The surface this nanobody covers has two parts: a helix studded with acidic and basic side chains, and a neighboring strand that offers hydrophobic residues and backbone hydrogen bonds. It belongs to a predicted Co/Zn/Cd cation transporter from Lactobacillales.

The target sequence, possibly a single domain: MYVDPIISIGITLFFIQLSIKELKAAILELTFSTSKEELRETIMTIVEKELRAEEVVNFVLRTAKVGNQVIVELDVVILPATPLDTVGRQDTLRERLNRAISQQISGYFLWLNINFVGDIKWAL

The starting binder: EVQLVESGGGVVQPGGSLRLSCAASGFTFSEFIMYWYRQAAGIERELIASIYGDGDTDYVDSVKGRFTISRDNSENTMYLQMNSLRAEDTGLYYCARSSGYTWSRNGEGFYWGQGTLVTVSS

A model of the two together, with the target as the first chain:
């Protein structure tokens, strides 16, 4: 009876494929949740320097590298009546940061997301 | 484990000089931004100097021109050269490193040393 060996091979290949999918998903999750220390600190330096003029007290920076993309999520905590409480000033900062970070990671596509929040709990 | 150990504090007369050291271990020292903070009695810790991975530095106005932050990446050591010391410079001096993703001016969530005491008195 030849059907049982064929079914067994098919089931085995299916589980191998599932295992590869689970490994890929785990690697992507780890890569997205962590980044190389050097990349993160390079971006941190740029962010700290650019935000110094804006009198920012707190921010949270998350970075990841996925393929040829560098993902940067920045949450900036602003106080009432700061210069950064307007969309115009926020968009100017987005443009400055996008330019400065892109220059340091040439050869990668930058995905930059900047959120402005009033309480650090929304950044954590 | 991240460890930061300050040394070089002591008693000095006004106008004198001290050099503080911060020995670092447990991380790739050359890749991180490092900070000096100080805390006078009854006051919150204040950031006084920063040194970036690219060697750039920043100081608060009260110490600018008198204090110099530097680093020796081959020795995993950061320094603070303090000249023209004043009585108001008295306090505990801390070195610090960020958590790696959160930054705050008061250093909440950073890695800290135990501090070294600097006393400026005649």
């Amino acid at each position: 009876m030849y059907v049982d060996p064929i079914i067994s091979i098919g089931i085995t290949l299916f589980f191998i494929q599932l295992s590869i999918k689970e490994l890929k998903a785990a690697i992507l999750e780890l890569t997205f949740s962590t980044s190389k220390e050097e990349l993160r600190e390079t971006i941190m330096t740029i962010v700290e320097k650019e935000l110094r003029a804006e009198e920012v007290v707190n921010f949270v920076l998350r970075t990841a590298k996925v393929g040829n993309q560098v993902i940067v999520e920045l949450d900036v905590v602003i106080l009432p009546a700061t210069p950064l409480d307007t969309v115009g000033r926020q968009d100017t900062l987005r443009e400055r940061l996008n330019r400065a970070i892109s220059q340091q990671i040439s050869g990668y596509f930058l995905w930059l997301n900047i959120n402005f929040v009033g309480d650090i709990k929304w950044a954590l | 484990e991240v460890q930061l150990v300050e040394s070089g504090g002591g008693v000095v007369q006004p106008g004198g000089s001290l050099r503080l050291s911060c020995a670092a271990s447990g991380f790739t020292f050359s890749e991180f931004i490092m900070y000096w903070y100080r805390q006078a009695a009854g006051i919150e810790r204040e950031l006084i100097a920063s040194i970036y991975g690219d060697g750039d530095t920043d100081y608060v106005d009260s110490v600018k021109g008198r204090f110099t932050i530097s680093r020796d990446n081959s020795e995993n050591t950061m320094y603070l050269q303090m000249n023209s010391l004043r009585a108001e410079d008295t306090g505990l001096y801390y070195c610090a490193r960020s958590s790696g993703y959160t930054w705050s001016r008061n250093g909440e969530g950073f890695y800290w040393g135990q501090g070294t005491l600097v006393t400026v008195s005649s």

All structures and binding effects here are a prediction model's presumably sensible guesses, not measurements. Numbering runs sequentially along each chain, with no antibody scheme, and every swap is in the binder.

The first variant, D56L, replaced a CDR2 aspartate that lay against the target's Lys49 in a salt bridge. In the prediction it looked like a far worse binder than the start. No reliable pose emerged, perhaps because leucine cannot pair with this basic patch.

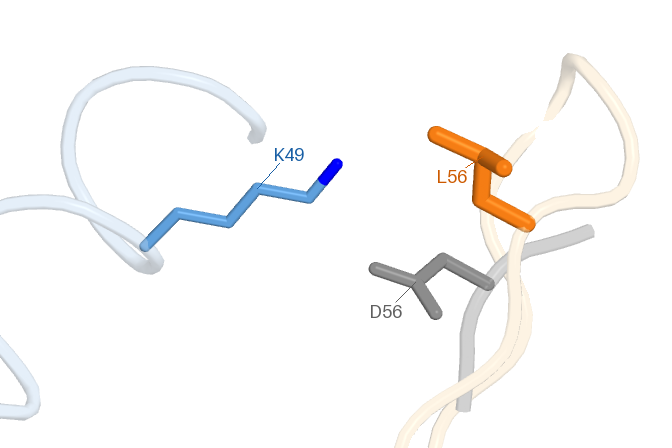
D56L beside target Lys49, with the old side chain gray, the new one orange and the target blue. These views use one predicted model apiece and draw its polar contacts as dashes; the text goes by what most predictions agree on, which may be fewer bonds.

F32R changed a CDR1 phenylalanine resting on the target's Glu37 and Glu41. The swap was predicted to help binding and became the running best. Arg32 formed salt bridges with target Glu41 and Glu48, suggesting that this acidic stretch prefers a positive charge to a ring.

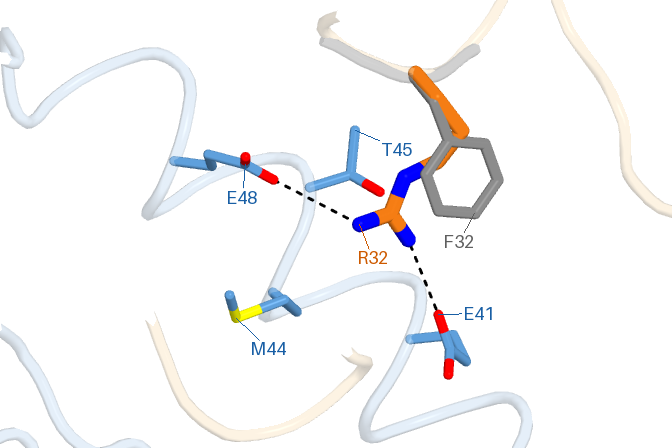
F32R with target Glu41, Met44, Thr45 and Glu48, the old binder overlaid on the new pose.

W103Y altered a CDR3 tryptophan that touched the target's Glu48, Ala53, Val56, Val57 and Phe59. The computed verdict was unfavorable. Tyrosine kept the backbone hydrogen bond to Phe59 but packed against that residue alone, probably being too small to span helix and strand.

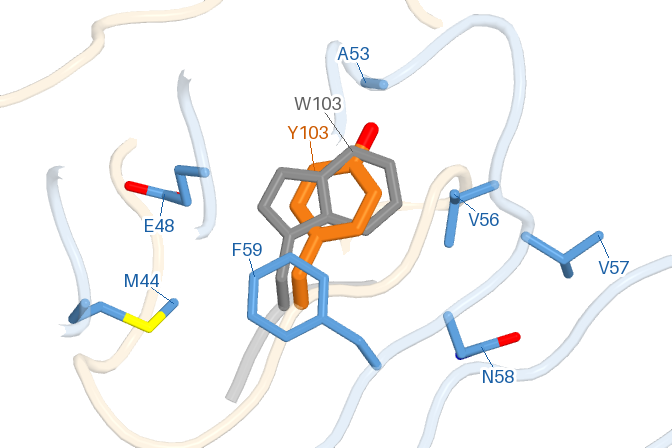
W103Y among target Glu48, Ala53, Val56, Val57 and Phe59.

W103V put valine in place of the same tryptophan. Predicted binding went sharply downward. The model could not place the binder with confidence, consistent with a need for a large side chain here.

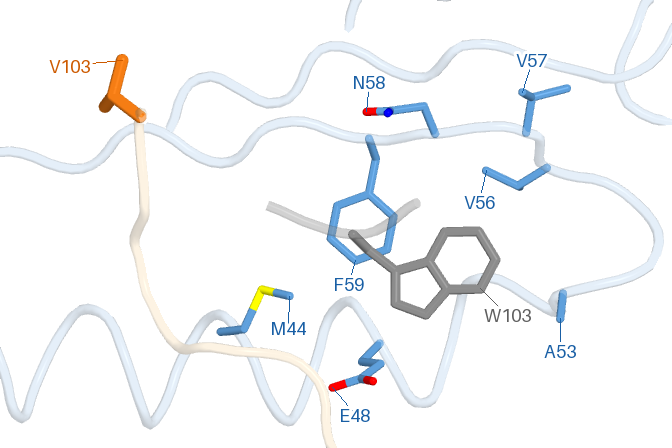
W103V overlaid on the earlier pose, near target Glu48, Val57 and Phe59.

Y35S and G100M came together, changing a CDR1 tyrosine hydrogen-bonded to target Glu48 and a CDR3 glycine whose backbone bonded to target Arg40. Modelled binding was greatly diminished. With no dependable pose and neither swap tested alone, the blame could not be assigned.

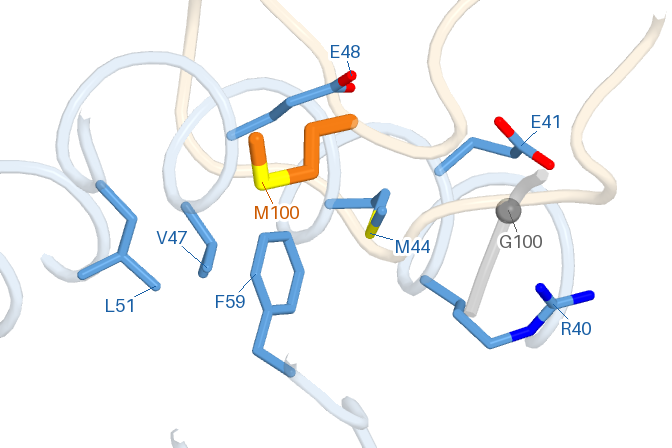
G100M overlaid on the earlier pose, near target Arg40, Glu41 and Met44.

S104N enlarged a CDR3 serine that only grazed the target's Val57 and Asn58. The modelled variant looked like a worse binder than the running best. Asn104 leaned on Asn58, but the binder's Arg105 lost hydrogen bonds to the target backbone at Ala53 and Val56, apparently a poor trade.

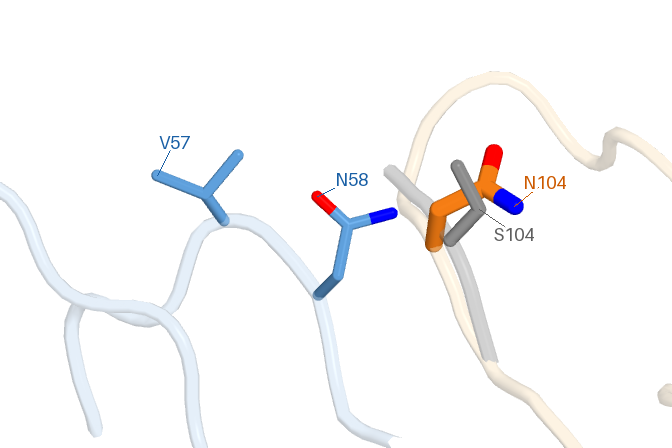
S104N beside target Val57 and Asn58.

R32S removed the arginine bridging target Glu41 and Glu48. This was predicted to hinder binding. Serine scarcely reached Glu41 and both bridges vanished, supporting the case for a long, positive side chain.

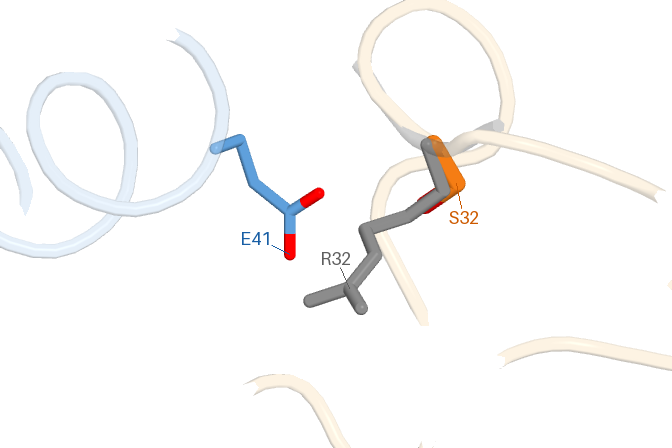
R32S near target Glu41, the old binder overlaid on the new pose.

T102M replaced a CDR3 threonine lying against the target's Val60. The computed verdict was favorable, and the swap joined F32R in the running best. Methionine touched the same valine. A greasier side chain may suit that spot, though the contacts alone did not explain the gain.

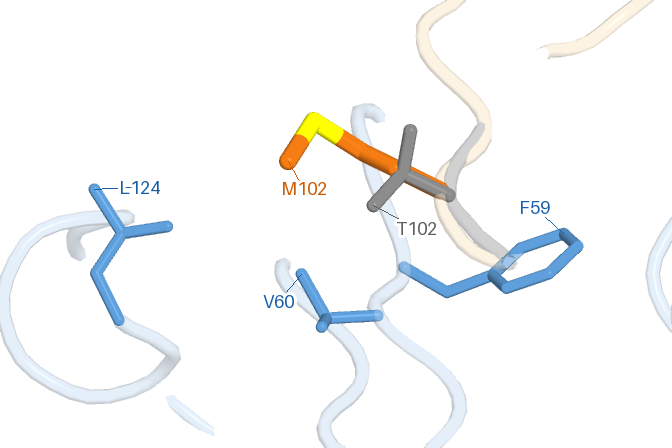
T102M with target Phe59, Val60 and Leu124.

M102I then exchanged that methionine on target Val60 for isoleucine. Predicted binding hardly moved, so Met102 stayed. Isoleucine also rested on Val60, suggesting that either aliphatic shape can serve.

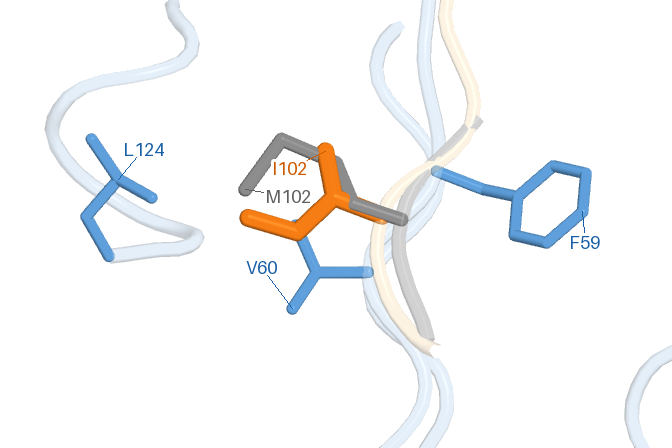
M102I with target Phe59, Val60 and Leu124.

I33V and G100P changed a CDR1 isoleucine touching target Glu48 and Lys49, and the glycine that now just brushed target Arg40, Glu41 and Met44. Modelled binding was enhanced, and both swaps were carried forward. Val33 kept the Glu48 contact and Pro100 settled against Arg40. Elsewhere, binder Arg32 and Thr57 gained hydrogen bonds to target Thr45 and Arg52 respectively, and binder Asp56 recovered a Lys49 salt bridge lost with F32R. Proline may have stiffened the loop, but neither swap can take sole credit.

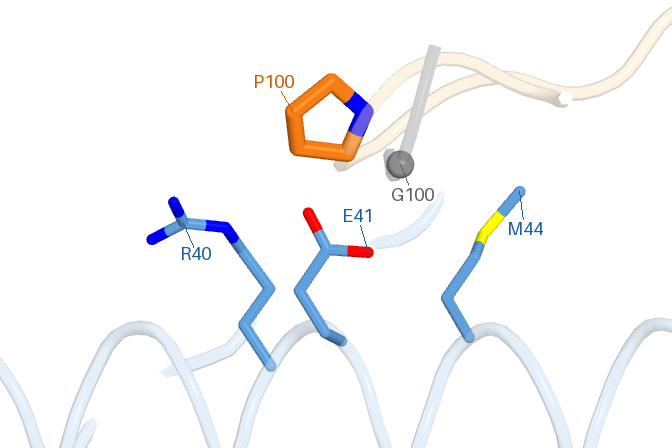
G100P beside target Arg40, Glu41 and Met44.

Y52W enlarged a CDR2 tyrosine lying on the target's Lys49 and Arg52. In the prediction it looked like a worse binder than the running best. Tryptophan touched the same residues, leaving the drop unexplained.

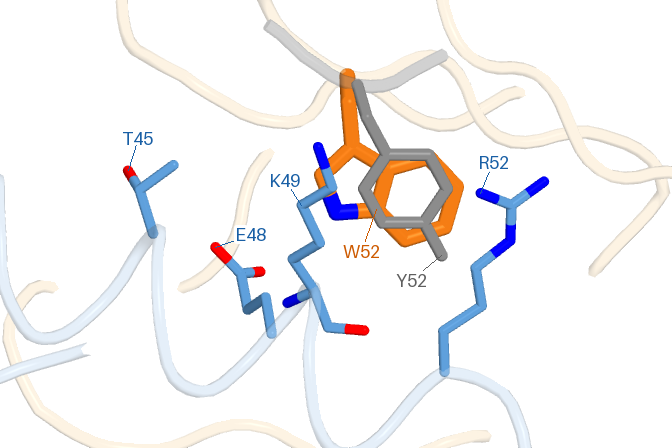
Y52W with target Thr45, Glu48, Lys49 and Arg52.

R32K replaced the arginine that paired with target Glu41 and Glu48 and bonded to Thr45. The swap was predicted to be binding-neutral, and Arg32 stayed. Lysine lost the Thr45 bond but kept both salt bridges, so charge seemed to be what counted.

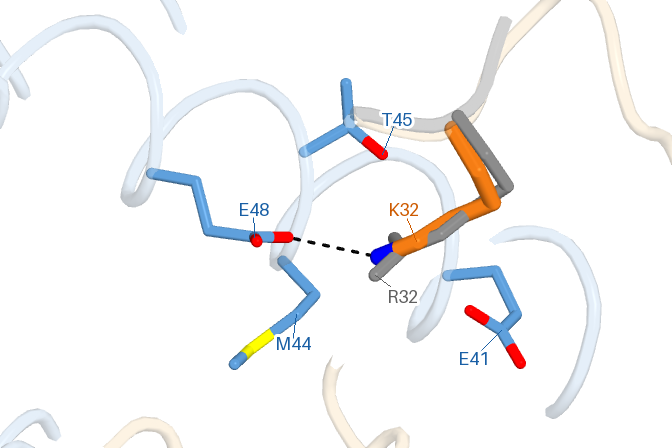
R32K with target Glu41, Met44, Thr45 and Glu48.

D54E and W103F altered a CDR2 aspartate paired with target Lys49 and the tryptophan, now against target Glu48, Val56, Asn58 and Phe59. The computed verdict was unfavorable. The binder's Glu54 found no lasting partner, while Phe103 held on to the strand but no longer touched Glu48. Either loss could have mattered.

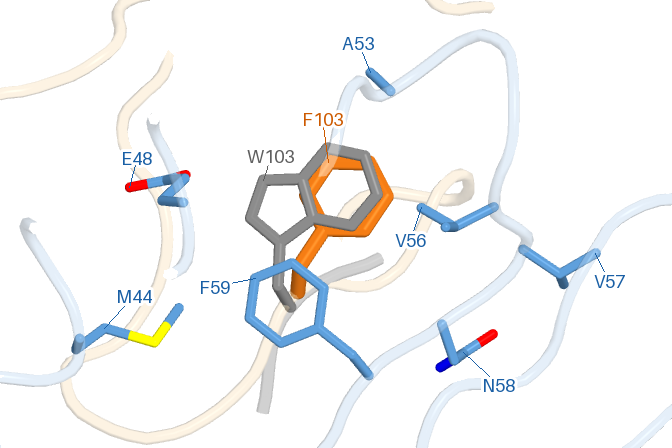
W103F among target Glu48, Ala53, Val56, Val57 and Phe59.

V33N and M102F replaced the valine on target Glu48 and the methionine on target Val60. Predicted binding went downward. Yet Asn33 hydrogen-bonded to Glu48 and the backbone of target Thr45, and Phe102 reached target Asn58, Val60 and Ile120. Losses elsewhere, including the links from binder Asp56 and Thr57 to target Arg52, may have outweighed these additions.

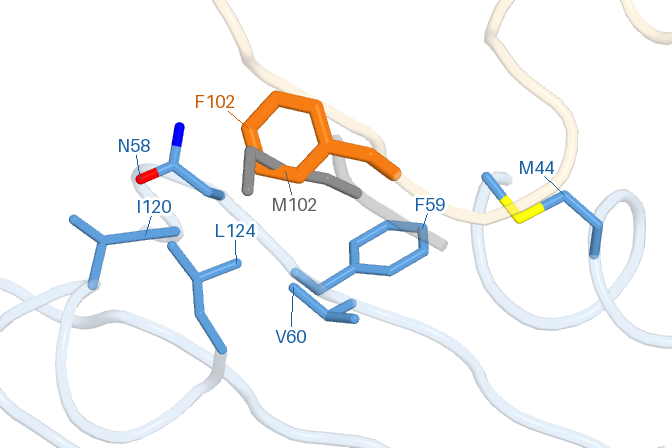
M102F near target Asn58, Val60 and Ile120.

P100K put lysine where proline leaned on the target's Arg40. Modelled binding was roughly preserved, and Pro100 stayed. Lys100 packed against Arg40, bonded to it through the backbone and formed a salt bridge with target Glu37. Repulsion from Arg40 may have cancelled the benefit.

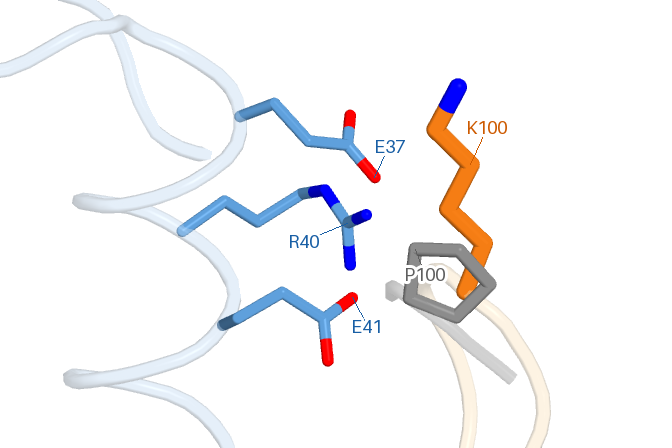
P100K with target Glu37, Arg40 and Glu41.

P100E gave that same position on target Arg40 the opposite charge. The modelled variant looked neither better nor worse than the running best, which was kept. Glu100 also packed on Arg40 with a backbone hydrogen bond but made no salt bridge, so charge seemed to matter little here.

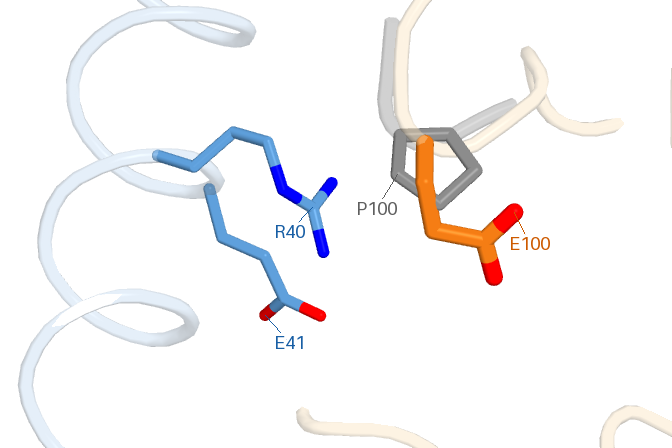
P100E beside target Arg40 and Glu41.

R32F and W103Y changed the arginine holding target Glu41, Thr45 and Glu48, and the tryptophan reaching from Glu48 to the strand. Together they were predicted to hinder binding severely. No trustworthy pose remained. Each residue had already fared worse separately, so their costs plausibly added up.

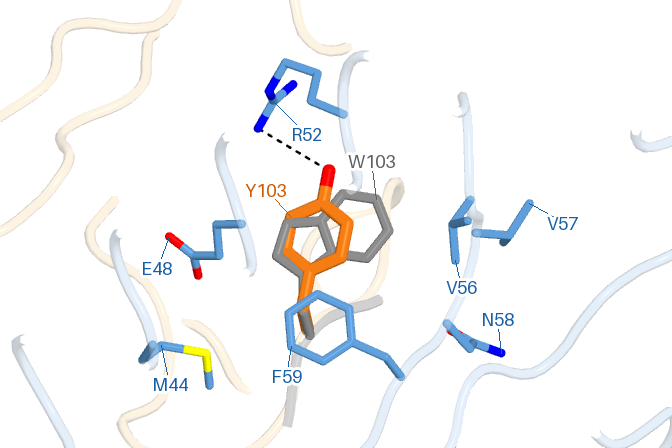
W103Y near target Glu48, Val56, Asn58 and Phe59.

D54L removed the aspartate salt-bridged to the target's Lys49. The computed verdict was unfavorable. Leucine made no consistent contact, and binder Asp56 lost its own bridge to Lys49, hinting that these CDR2 acids work together.

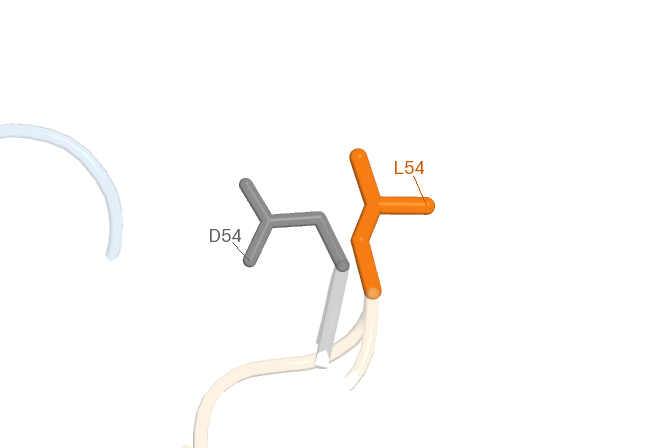
D54L, with the old binder overlaid on the new pose and no target residue near enough to draw.

The overall best carried F32R, I33V, G100P and T102M. It was predicted to bind far better than the start, with moderate confidence in the modelled interface.

Its sequence: EVQLVESGGGVVQPGGSLRLSCAASGFTFSERVMYWYRQAAGIERELIASIYGDGDTDYVDSVKGRFTISRDNSENTMYLQMNSLRAEDTGLYYCARSSPYMWSRNGEGFYWGQGTLVTVSS

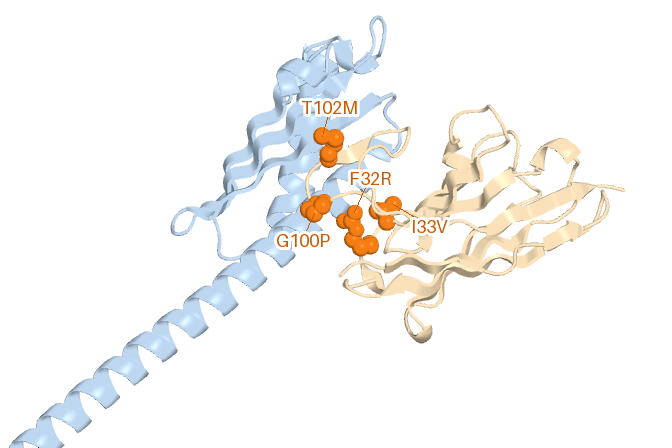
The final complex, with the target pale blue, the binder pale orange and side chains that differ from the start as orange spheres.

Along the target's helix, the predictions favor complementary charge. Binder position 32 wants arginine or lysine facing target Glu41 and Glu48, while binder Asp54, Asp56 and Asp58 meet target Lys49 and Arg52. Along the strand, binder Tyr101, Trp103 and Arg105 pair backbone to backbone with target Leu61, Phe59 and Val57. There the predictions favor a full-sized tryptophan at 103 and methionine or isoleucine at 102. Val33 and Pro100 helped as a pair, although position 100 also accepted either charge.

The predictions argue against leucine at binder positions 54 or 56, an uncharged residue at 32, a smaller one at 103, and enlarging Tyr52 to tryptophan or Ser104 to asparagine. Tyr35, changed only alongside another swap, is prudently left bonded to the target's Glu48.